# Fitting a nanobody to an acidic, leucine-rich site

How does a binder grip a surface that mixes oily and charged side chains? Leucines favor burial away from water, while neighboring aspartates and glutamates are costly to bury without a polar partner. That is the problem posed by this site on a winged helix-turn-helix domain-containing protein from Bacteroidia.

Target: MYKQDIKINSDLIWNLLSDVNALSIEEIEELTGYNEKFIYMALGWLLKENKILLTEKHGILYVESLKSDYSEMYF

Starting nanobody: QVQLQESGGGLVQAGGSLRLTCALSERTAGIFFYGWFRQPPGKEREFVASLIASSGFLHYTDSVKGRFTISRDNAENTLYLQMNSLKTEDTAVYYCAAYEKGSGSYGRRIAYWGQGTQVTVSS

Co-folded model of the target and the binder:
Amino acid sequence: MYKQDIKINSDLIWNLLSDVNALSIEEIEELTGYNEKFIYMALGWLLKENKILLTEKHGILYVESLKSDYSEMYF
Amino acid sequence: QVQLQESGGGLVQAGGSLRLTCALSERTAGIFFYGWFRQPPGKEREFVASLIASSGFLHYTDSVKGRFTISRDNAENTLYLQMNSLKTEDTAVYYCAAYEKGSGSYGRRIAYWGQGTQVTVSS
């Protein structure tokens, strides 16, 4: 898997999060057809861009989009 | 609430084309994801193609890229899958699905599924 493929996968996941605040890893697998390894690589890309955070609730890992009130943080 | 009905399946020779249609029973303002999935004989259901409602962003599984096109007609409340250059490995029951946004950050998404339409590709 090339760096460009990881970026493309991250764009899809980011687009899924445009309409919802959070998705579990299982939901992302279902809605993209990506296996878990490729999902985590794409999430690493989004984390580097400060677009998401990972949250665990009741043993389930969620990917959350950073809301507009967090967009003023630039890391 | 939302009912989905697929049509357009059938028997086709390899290299041929089919267009699947998915009629949705009502307007879909609360839907964020439209997709096509398929279940090949003896296998689990797998992702084929998707359209994200707000952005129009399209995604395809690798095996169908360049051959299949997902599209949506908002006026007719209809989702399509144009399948060209069909291969025997495309033989499956095809399902359309629509996912609601849900009401909360961590709420489960409600998914609506059609009953499926059979596509059989003969060599």

All structures and outcomes here are computed, and none has been checked by experiment. Residues are numbered sequentially along each chain, without an antibody numbering scheme. Every change is made in the binder, and each variant is compared with the reference, the best design so far.

## F33T/H59Q

Problem: Binder Phe33, in CDR1, rests on target Leu16 and Leu31. His59, in CDR2, contacts target Leu12, Thr32 and Tyr34 and hydrogen-bonds to the Thr32 backbone. Is F33T/H59Q predicted to strengthen or weaken binding?

Solution: It is predicted to weaken it. Both replacements keep the same partners, but binder framework residue Phe47 leaves target Leu31. Poorer coverage of the leucines may contribute, though the two changes cannot be separated.

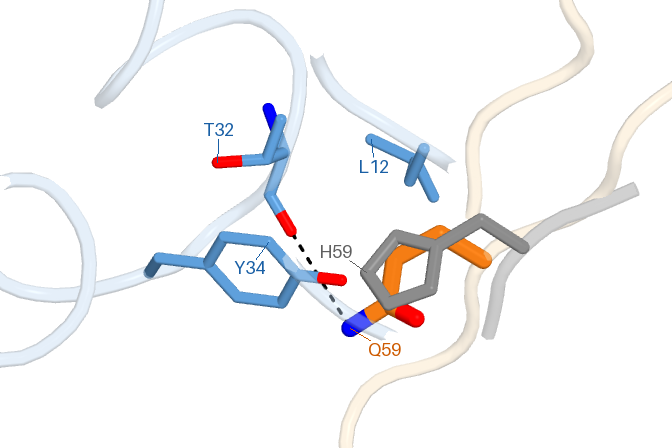
H59Q beside target Leu12, Thr32 and Tyr34, with the old side chain gray, the new one orange and target residues blue. Only one of the repeated predictions is pictured each time, with dashes for its possible hydrogen bonds; the discussion ignores those that don't recur across predictions.

## F33I/S50R/K101Y

Problem: Binder Phe33 covers the two leucines, Ser50 in CDR2 grazes target Leu31, and Lys101 in CDR3 lies against target Asp19. After F33I/S50R/K101Y, is the binder expected to attach better?

Solution: No, it is expected to attach far less well, and no reliable pose emerges. A long, charged arginine may fit poorly beside leucine, but any of the changes could be responsible.

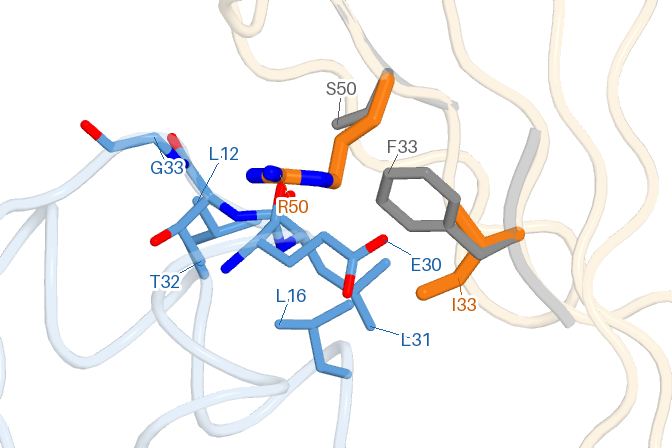
S50R and F33I overlaid on the reference pose, near target Leu12, Leu16 and Glu30 to Gly33.

## S50E/S55T/Y106E

Problem: Binder Ser50 skims target Leu31, and Ser55 hydrogen-bonds to target Asn15. Tyr106, in CDR3, lies on the target's strand residues Ala22, Lys57, Tyr62 and Glu64, hydrogen-bonding to the last. Should S50E/S55T/Y106E count as a predicted gain of binding?

Solution: No, it is a large predicted loss, with no dependable placement of the binder. Adding carboxylates against an acidic surface plausibly causes repulsion.

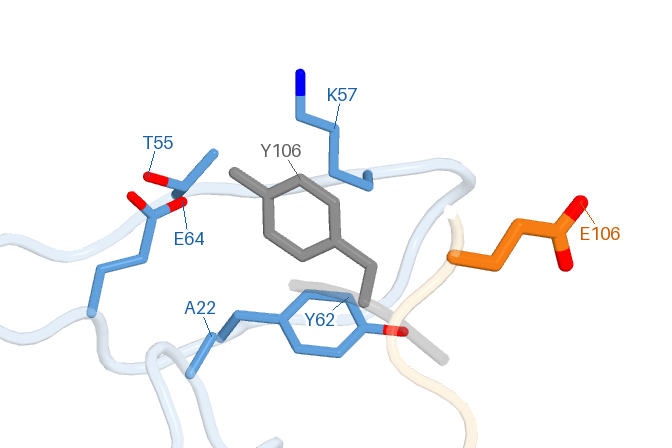
Y106E overlaid on the reference pose, with target Ala22, Thr55, Lys57, Tyr62 and Glu64.

## I52Y/Y99D

Problem: Binder Ile52, in CDR2, sits against target Asn15 and Leu16. Tyr99, in CDR3, contacts target Glu30 and Leu31 and hydrogen-bonds to Glu30. Is I52Y/Y99D bad news for predicted binding?

Solution: Yes, predicted binding suffers badly, and the pose becomes uncertain. Tyrosine may crowd the target helix, while aspartate would bring like charge toward target Glu30.

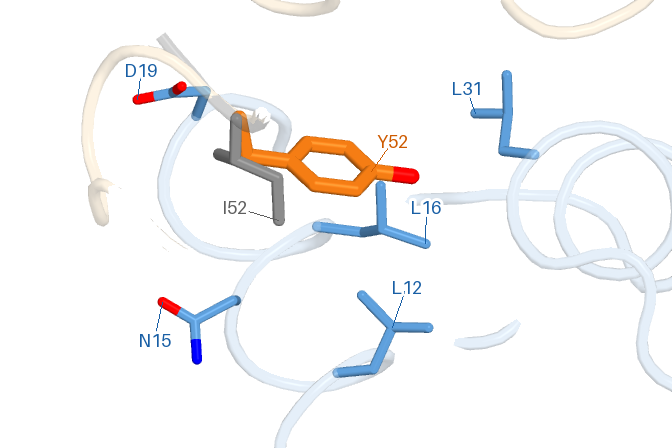
I52Y overlaid on the reference pose, among target Leu12, Asn15, Leu16, Asp19 and Leu31.

## Y99E/K101E/Y106F

Problem: Binder Tyr99, Lys101 and Tyr106 each meet a target acid: Glu30, Asp19 and Glu64, respectively. Suppose Y99E/K101E/Y106F is introduced. What happens to modelled binding?

Solution: It weakens sharply, leaving no trustworthy pose. The new glutamates would face acids, and phenylalanine lacks the hydroxyl to bond with target Glu64. Any of these could matter.

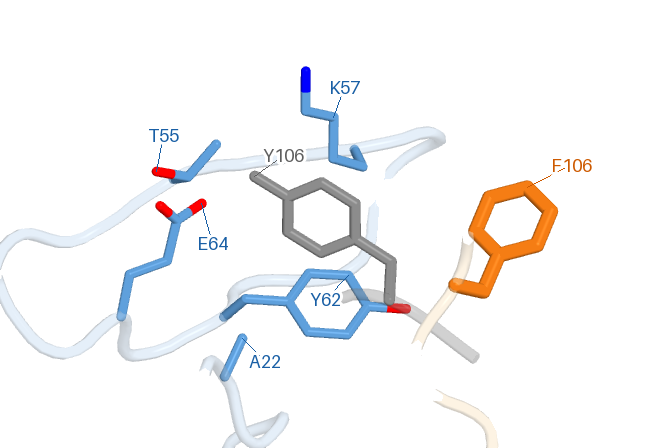
Y106F overlaid on the reference pose, with target Ala22, Thr55, Lys57, Tyr62 and Glu64.

## F32V/F33Y/S105R

Problem: In CDR1, binder Phe32 contacts target Asp19, Val20 and Leu31, while Phe33 covers Leu16 and Leu31. Ser105, in CDR3, only brushes target Asn21 and Ala22. How would F32V/F33Y/S105R change the computed interaction?

Solution: It strengthens the computed interaction, and this variant becomes the reference. Binder Val32 just reaches target Asp19, Tyr33 keeps both leucines, and Arg105 forms a salt bridge with target Glu64. Binder Arg108 also gains one with target Glu26. Better charge pairing is a plausible reason, though no single change can take the credit.

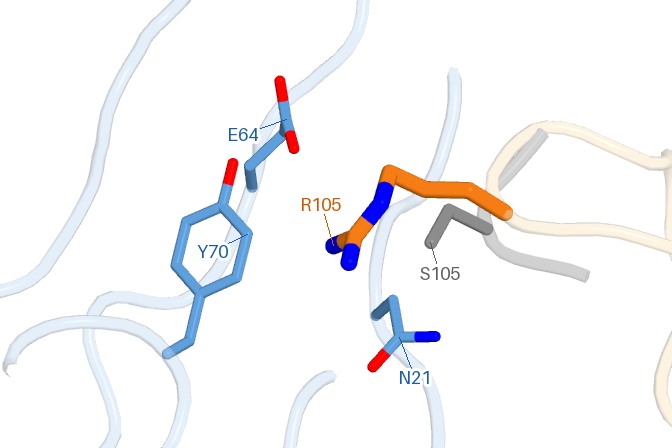
S105R with target Asn21, Glu64 and Tyr70.

## Y33V/Y99I/Y106V

Problem: Binder Tyr33 covers target Leu16 and Leu31, Tyr99 meets Glu30 and Leu31, and Tyr106 lies across the target's strands. Is Y33V/Y99I/Y106V predicted to strengthen or weaken binding?

Solution: It is predicted to weaken it greatly, and the binder finds no convincing pose. Branched aliphatic side chains probably cannot replace the rings' reach, breadth and hydrogen bonding all at once.

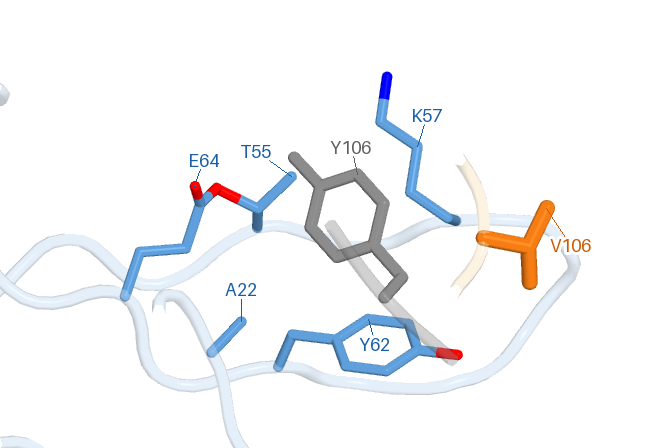
Y106V overlaid on the reference pose, with target Ala22, Thr55, Lys57, Tyr62 and Glu64.

## Y33T

Problem: Binder Tyr33 spans target Leu16 and Leu31, both in helices. With Y33T alone, is the binder expected to attach better?

Solution: No, it is expected to attach much less well. Thr33 reaches only target Leu31, and binder Arg109 loses its hydrogen bond to the target Ala22 backbone and its salt bridge with Glu27. Threonine seems too short to fill this hydrophobic space.

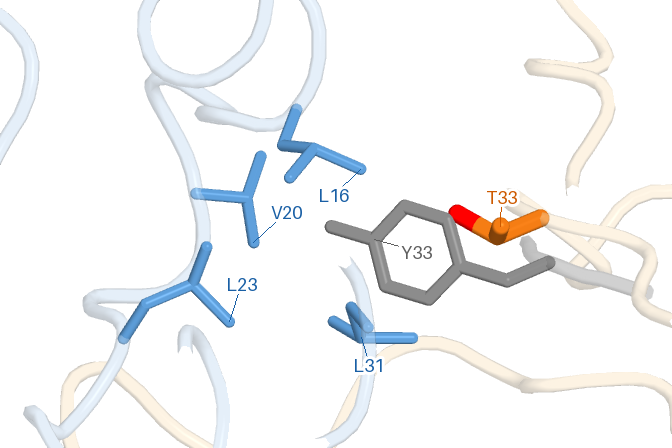
Y33T with target Leu16, Val20, Leu23 and Leu31.

## Y99K

Problem: Binder Tyr99 hydrogen-bonds to target Glu30 while leaning on Glu30 and Leu31. Should Y99K count as a predicted gain of binding?

Solution: No, the predicted loss is large. Lys99 forms salt bridges with target Glu27 and Glu30, but the Leu31 contact goes, as do binder Arg108's salt bridges with target Glu26 and Glu30. Lysine appears to compete with an existing charge partner while giving up the ring's packing.

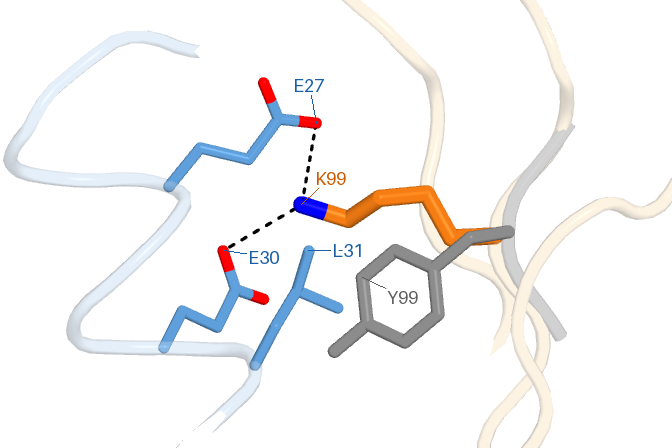
Y99K with target Glu27, Glu30 and Leu31.

## F57Y/L58T

Problem: In CDR2, binder Phe57 rests on target Leu12 and Asn15, while Leu58 has no lasting target contact. Is F57Y/L58T bad news for predicted binding?

Solution: No, predicted binding rises, and both changes enter the reference. Binder Tyr57 keeps the same partners, and Thr58 still makes no stable contact. The contacts do not explain the gain.

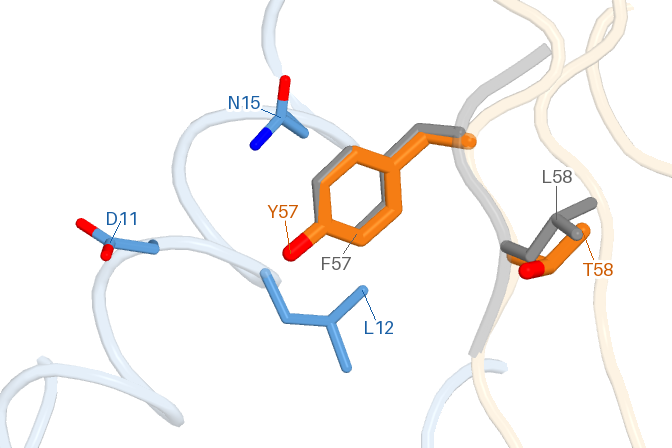
F57Y and L58T near target Asp11, Leu12 and Asn15.

## Y33W/R105Y/Y106E

Problem: Binder Tyr33 covers the leucines and, in this reference, hydrogen-bonds to the target Leu16 backbone. Arg105 touches target Asn21 and pairs with Glu64, which Tyr106 also bonds to from its seat on the strands. Suppose Y33W/R105Y/Y106E is introduced. What happens to modelled binding?

Solution: It falls steeply. Binder Trp33 keeps its contacts and adds target Val20 and Leu23. Tyr105 takes over target Lys57 and Glu64, while Glu106 moves to target His58. The rearranged CDR3 loses its salt bridges to target Glu64 and Glu26, which may outweigh any extra packing.

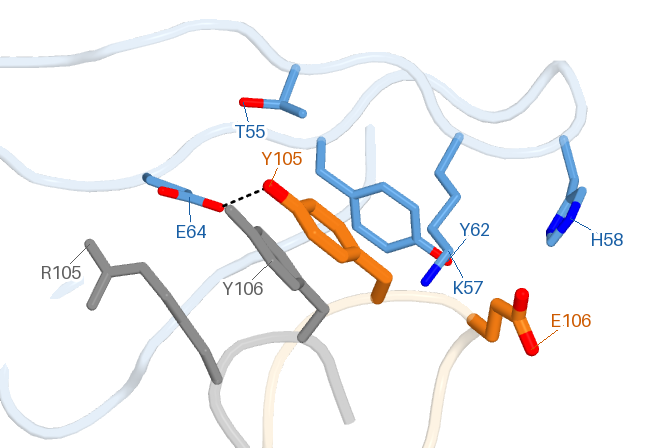
R105Y and Y106E, with the old binder overlaid on the new pose, near target Thr55, Lys57, His58, Tyr62 and Glu64.

## S50L

Problem: In this reference, binder Ser50 hydrogen-bonds to the backbone of target Leu31. How would S50L change the computed interaction?

Solution: It strengthens the computed interaction, and Leu50 is carried forward. The new side chain lightly touches target Leu12, Leu16 and Leu31, while binder Lys101 and Arg109 pick up target Val20 and Leu23, respectively. Even loose hydrophobic filling among these leucines seems worth more than the lost hydrogen bond.

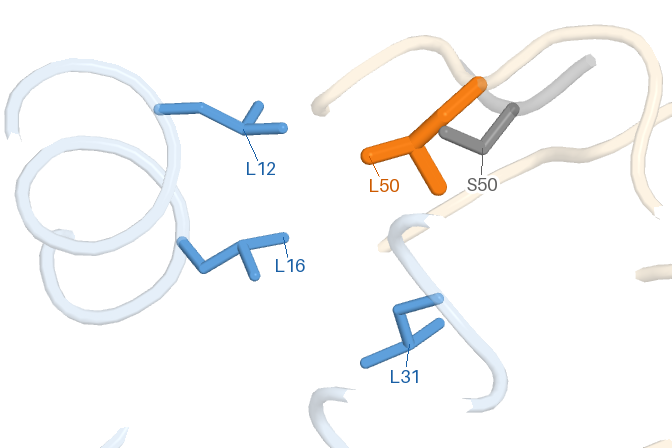
S50L among target Leu12, Leu16 and Leu31.

## V32F/Y57F

Problem: Binder Val32 now contacts target Asp19 and Val20, and Tyr57 lies on target Leu12 and Asn15. Is V32F/Y57F, which restores both original phenylalanines, predicted to strengthen or weaken binding?

Solution: It is predicted to weaken it. Both rings keep the same partners, but binder Lys101 loses target Val20. Added bulk at position 32 may disturb that contact, though this pair cannot establish it.

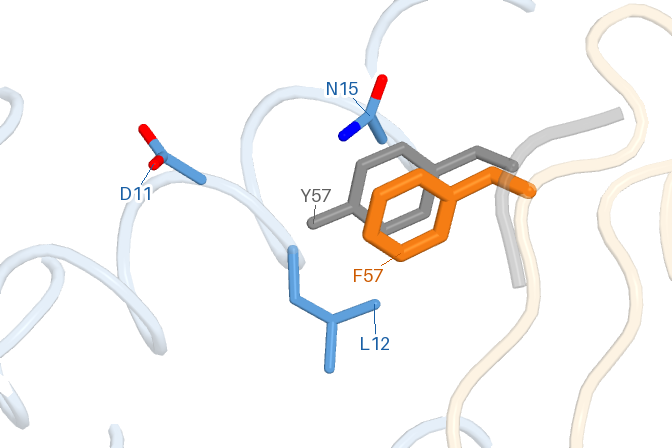
Y57F with target Asp11, Leu12 and Asn15.

## Y33F/Y99L/R105L

Problem: Binder Tyr33 hydrogen-bonds to the target Leu16 backbone, Tyr99 to target Glu30, and Arg105 pairs with target Glu64. After Y33F/Y99L/R105L, is the binder expected to attach better?

Solution: No, it is expected to attach far less well. Binder Phe33 still covers the leucines, Leu99 scarcely reaches target Leu31, and Leu105 rests on target Asn21 and Ala22. The polar links vanish, along with binder Arg108's salt bridge to target Glu26. Hydrophobic contact alone apparently cannot satisfy this site.

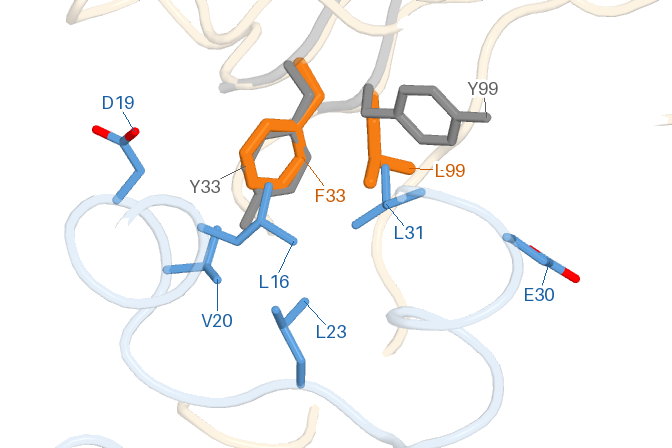
Y33F and Y99L with target Leu16, Asp19, Val20, Leu23, Glu30 and Leu31.

## Y57F

Problem: Binder Tyr57 lays its ring on target Leu12 and Asn15. Should Y57F alone count as a predicted gain of binding?

Solution: No, predicted binding stays about the same, and the reference keeps tyrosine. Phe57 makes the same contacts, so the hydroxyl looks dispensable. This implicates V32F in the loss with V32F/Y57F, and hints that L58T mattered in the gain with F57Y/L58T.

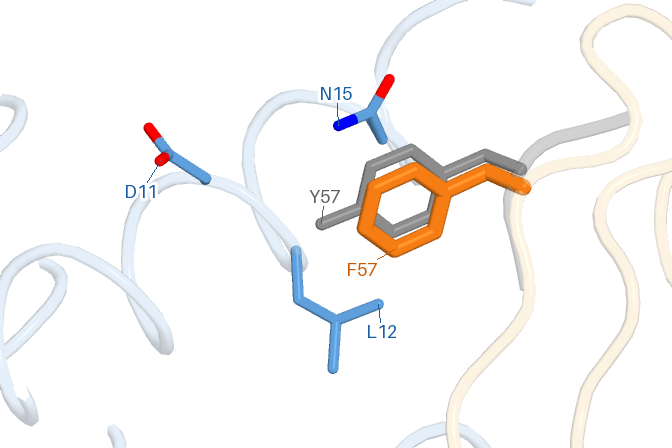
Y57F beside target Asp11, Leu12 and Asn15.

## V32I

Problem: Binder Val32 meets target Asp19 and Val20, where a helix gives way to a loop. Is V32I bad news for predicted binding?

Solution: No, the prediction is about neutral, and valine stays. Ile32 contacts only target Asp19. A similar branched, nonpolar side chain seems to serve equally well.

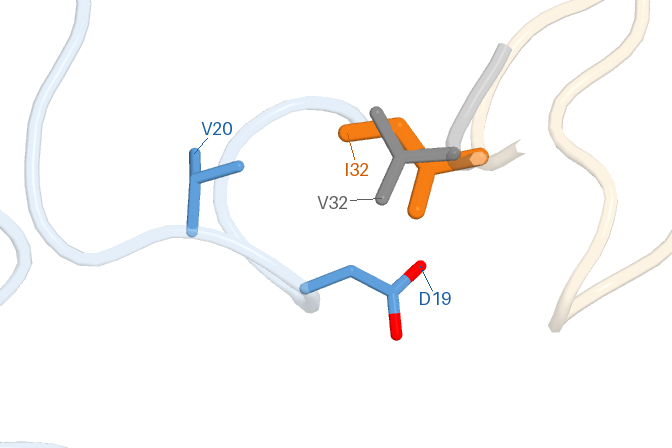
V32I with target Asp19 and Val20.

## V32K

Problem: Binder Val32 touches both acidic Asp19 and nonpolar Val20 on the target. Suppose V32K is introduced. What happens to modelled binding?

Solution: It weakens. Lys32 touches target Asp19 without forming a salt bridge, and binder Arg109 loses target Val20. The long, charged side chain may unsettle nearby packing with no charge pair in return.

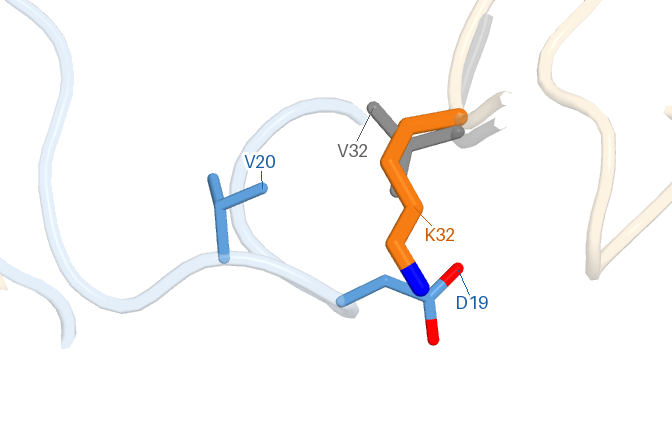
V32K with target Asp19 and Val20.

## L50P/Y57W

Problem: Binder Leu50 lightly touches target Leu12, Leu16 and Leu31, while Tyr57 covers Leu12 and Asn15. How would L50P/Y57W change the computed interaction?

Solution: It greatly weakens the computed interaction. Pro50 no longer reaches target Leu16, Trp57 keeps its partners, and binder His59 loses target Thr32 and Tyr34. Proline may distort the binder's strand, or tryptophan may displace the histidine.

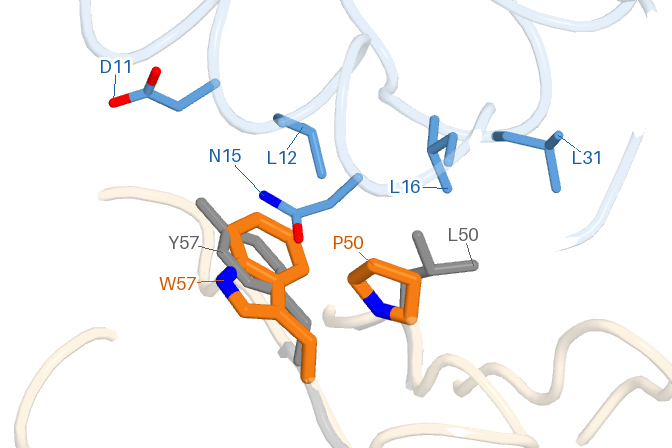
Y57W and L50P with target Asp11, Leu12, Asn15, Leu16 and Leu31.

## What the target wants

The best design carries F32V/F33Y/S50L/F57Y/L58T/S105R. It is predicted to bind far better than the starting nanobody, with a confidently modelled interface.

Final nanobody: QVQLQESGGGLVQAGGSLRLTCALSERTAGIVYYGWFRQPPGKEREFVALLIASSGYTHYTDSVKGRFTISRDNAENTLYLQMNSLKTEDTAVYYCAAYEKGSGRYGRRIAYWGQGTQVTVSS

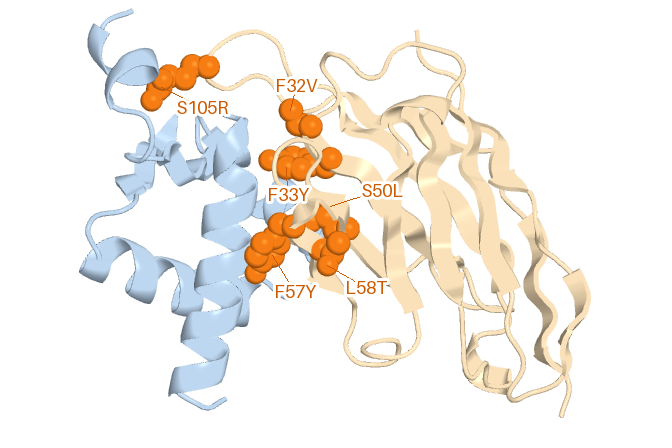
The final complex, with the target pale blue, the binder pale orange and side chains that differ from the start as orange spheres.

Over the target's Leu12, Leu16 and Leu31, the predictions favor a hydrophobic cover: an aromatic ring at binder position 33, best supported as tyrosine, leucine at 50, and tyrosine or phenylalanine at 57. Binder Phe47, Ile52 and His59 complete this cover, though none is tested alone. Position 32 suits a compact nonpolar residue, valine or isoleucine.

Around the target's acids, the predictions favor tyrosines and arginines from CDR3. Binder Tyr99 combines packing with a hydrogen bond to target Glu30, and Tyr106 does likewise at Glu64, although it is only ever changed in combination. Binder Arg105 pairs with target Glu64, Arg108 with Glu26 and Glu30, and Arg109 with Glu27.

The predictions argue against shrinking position 33, replacing Tyr99, or placing lysine or probably phenylalanine at 32. Variants that add acidic side chains, or put proline at 50, also fare poorly, though always alongside other changes. A new salt bridge is not enough if it costs existing charge pairs and the packing against the leucines.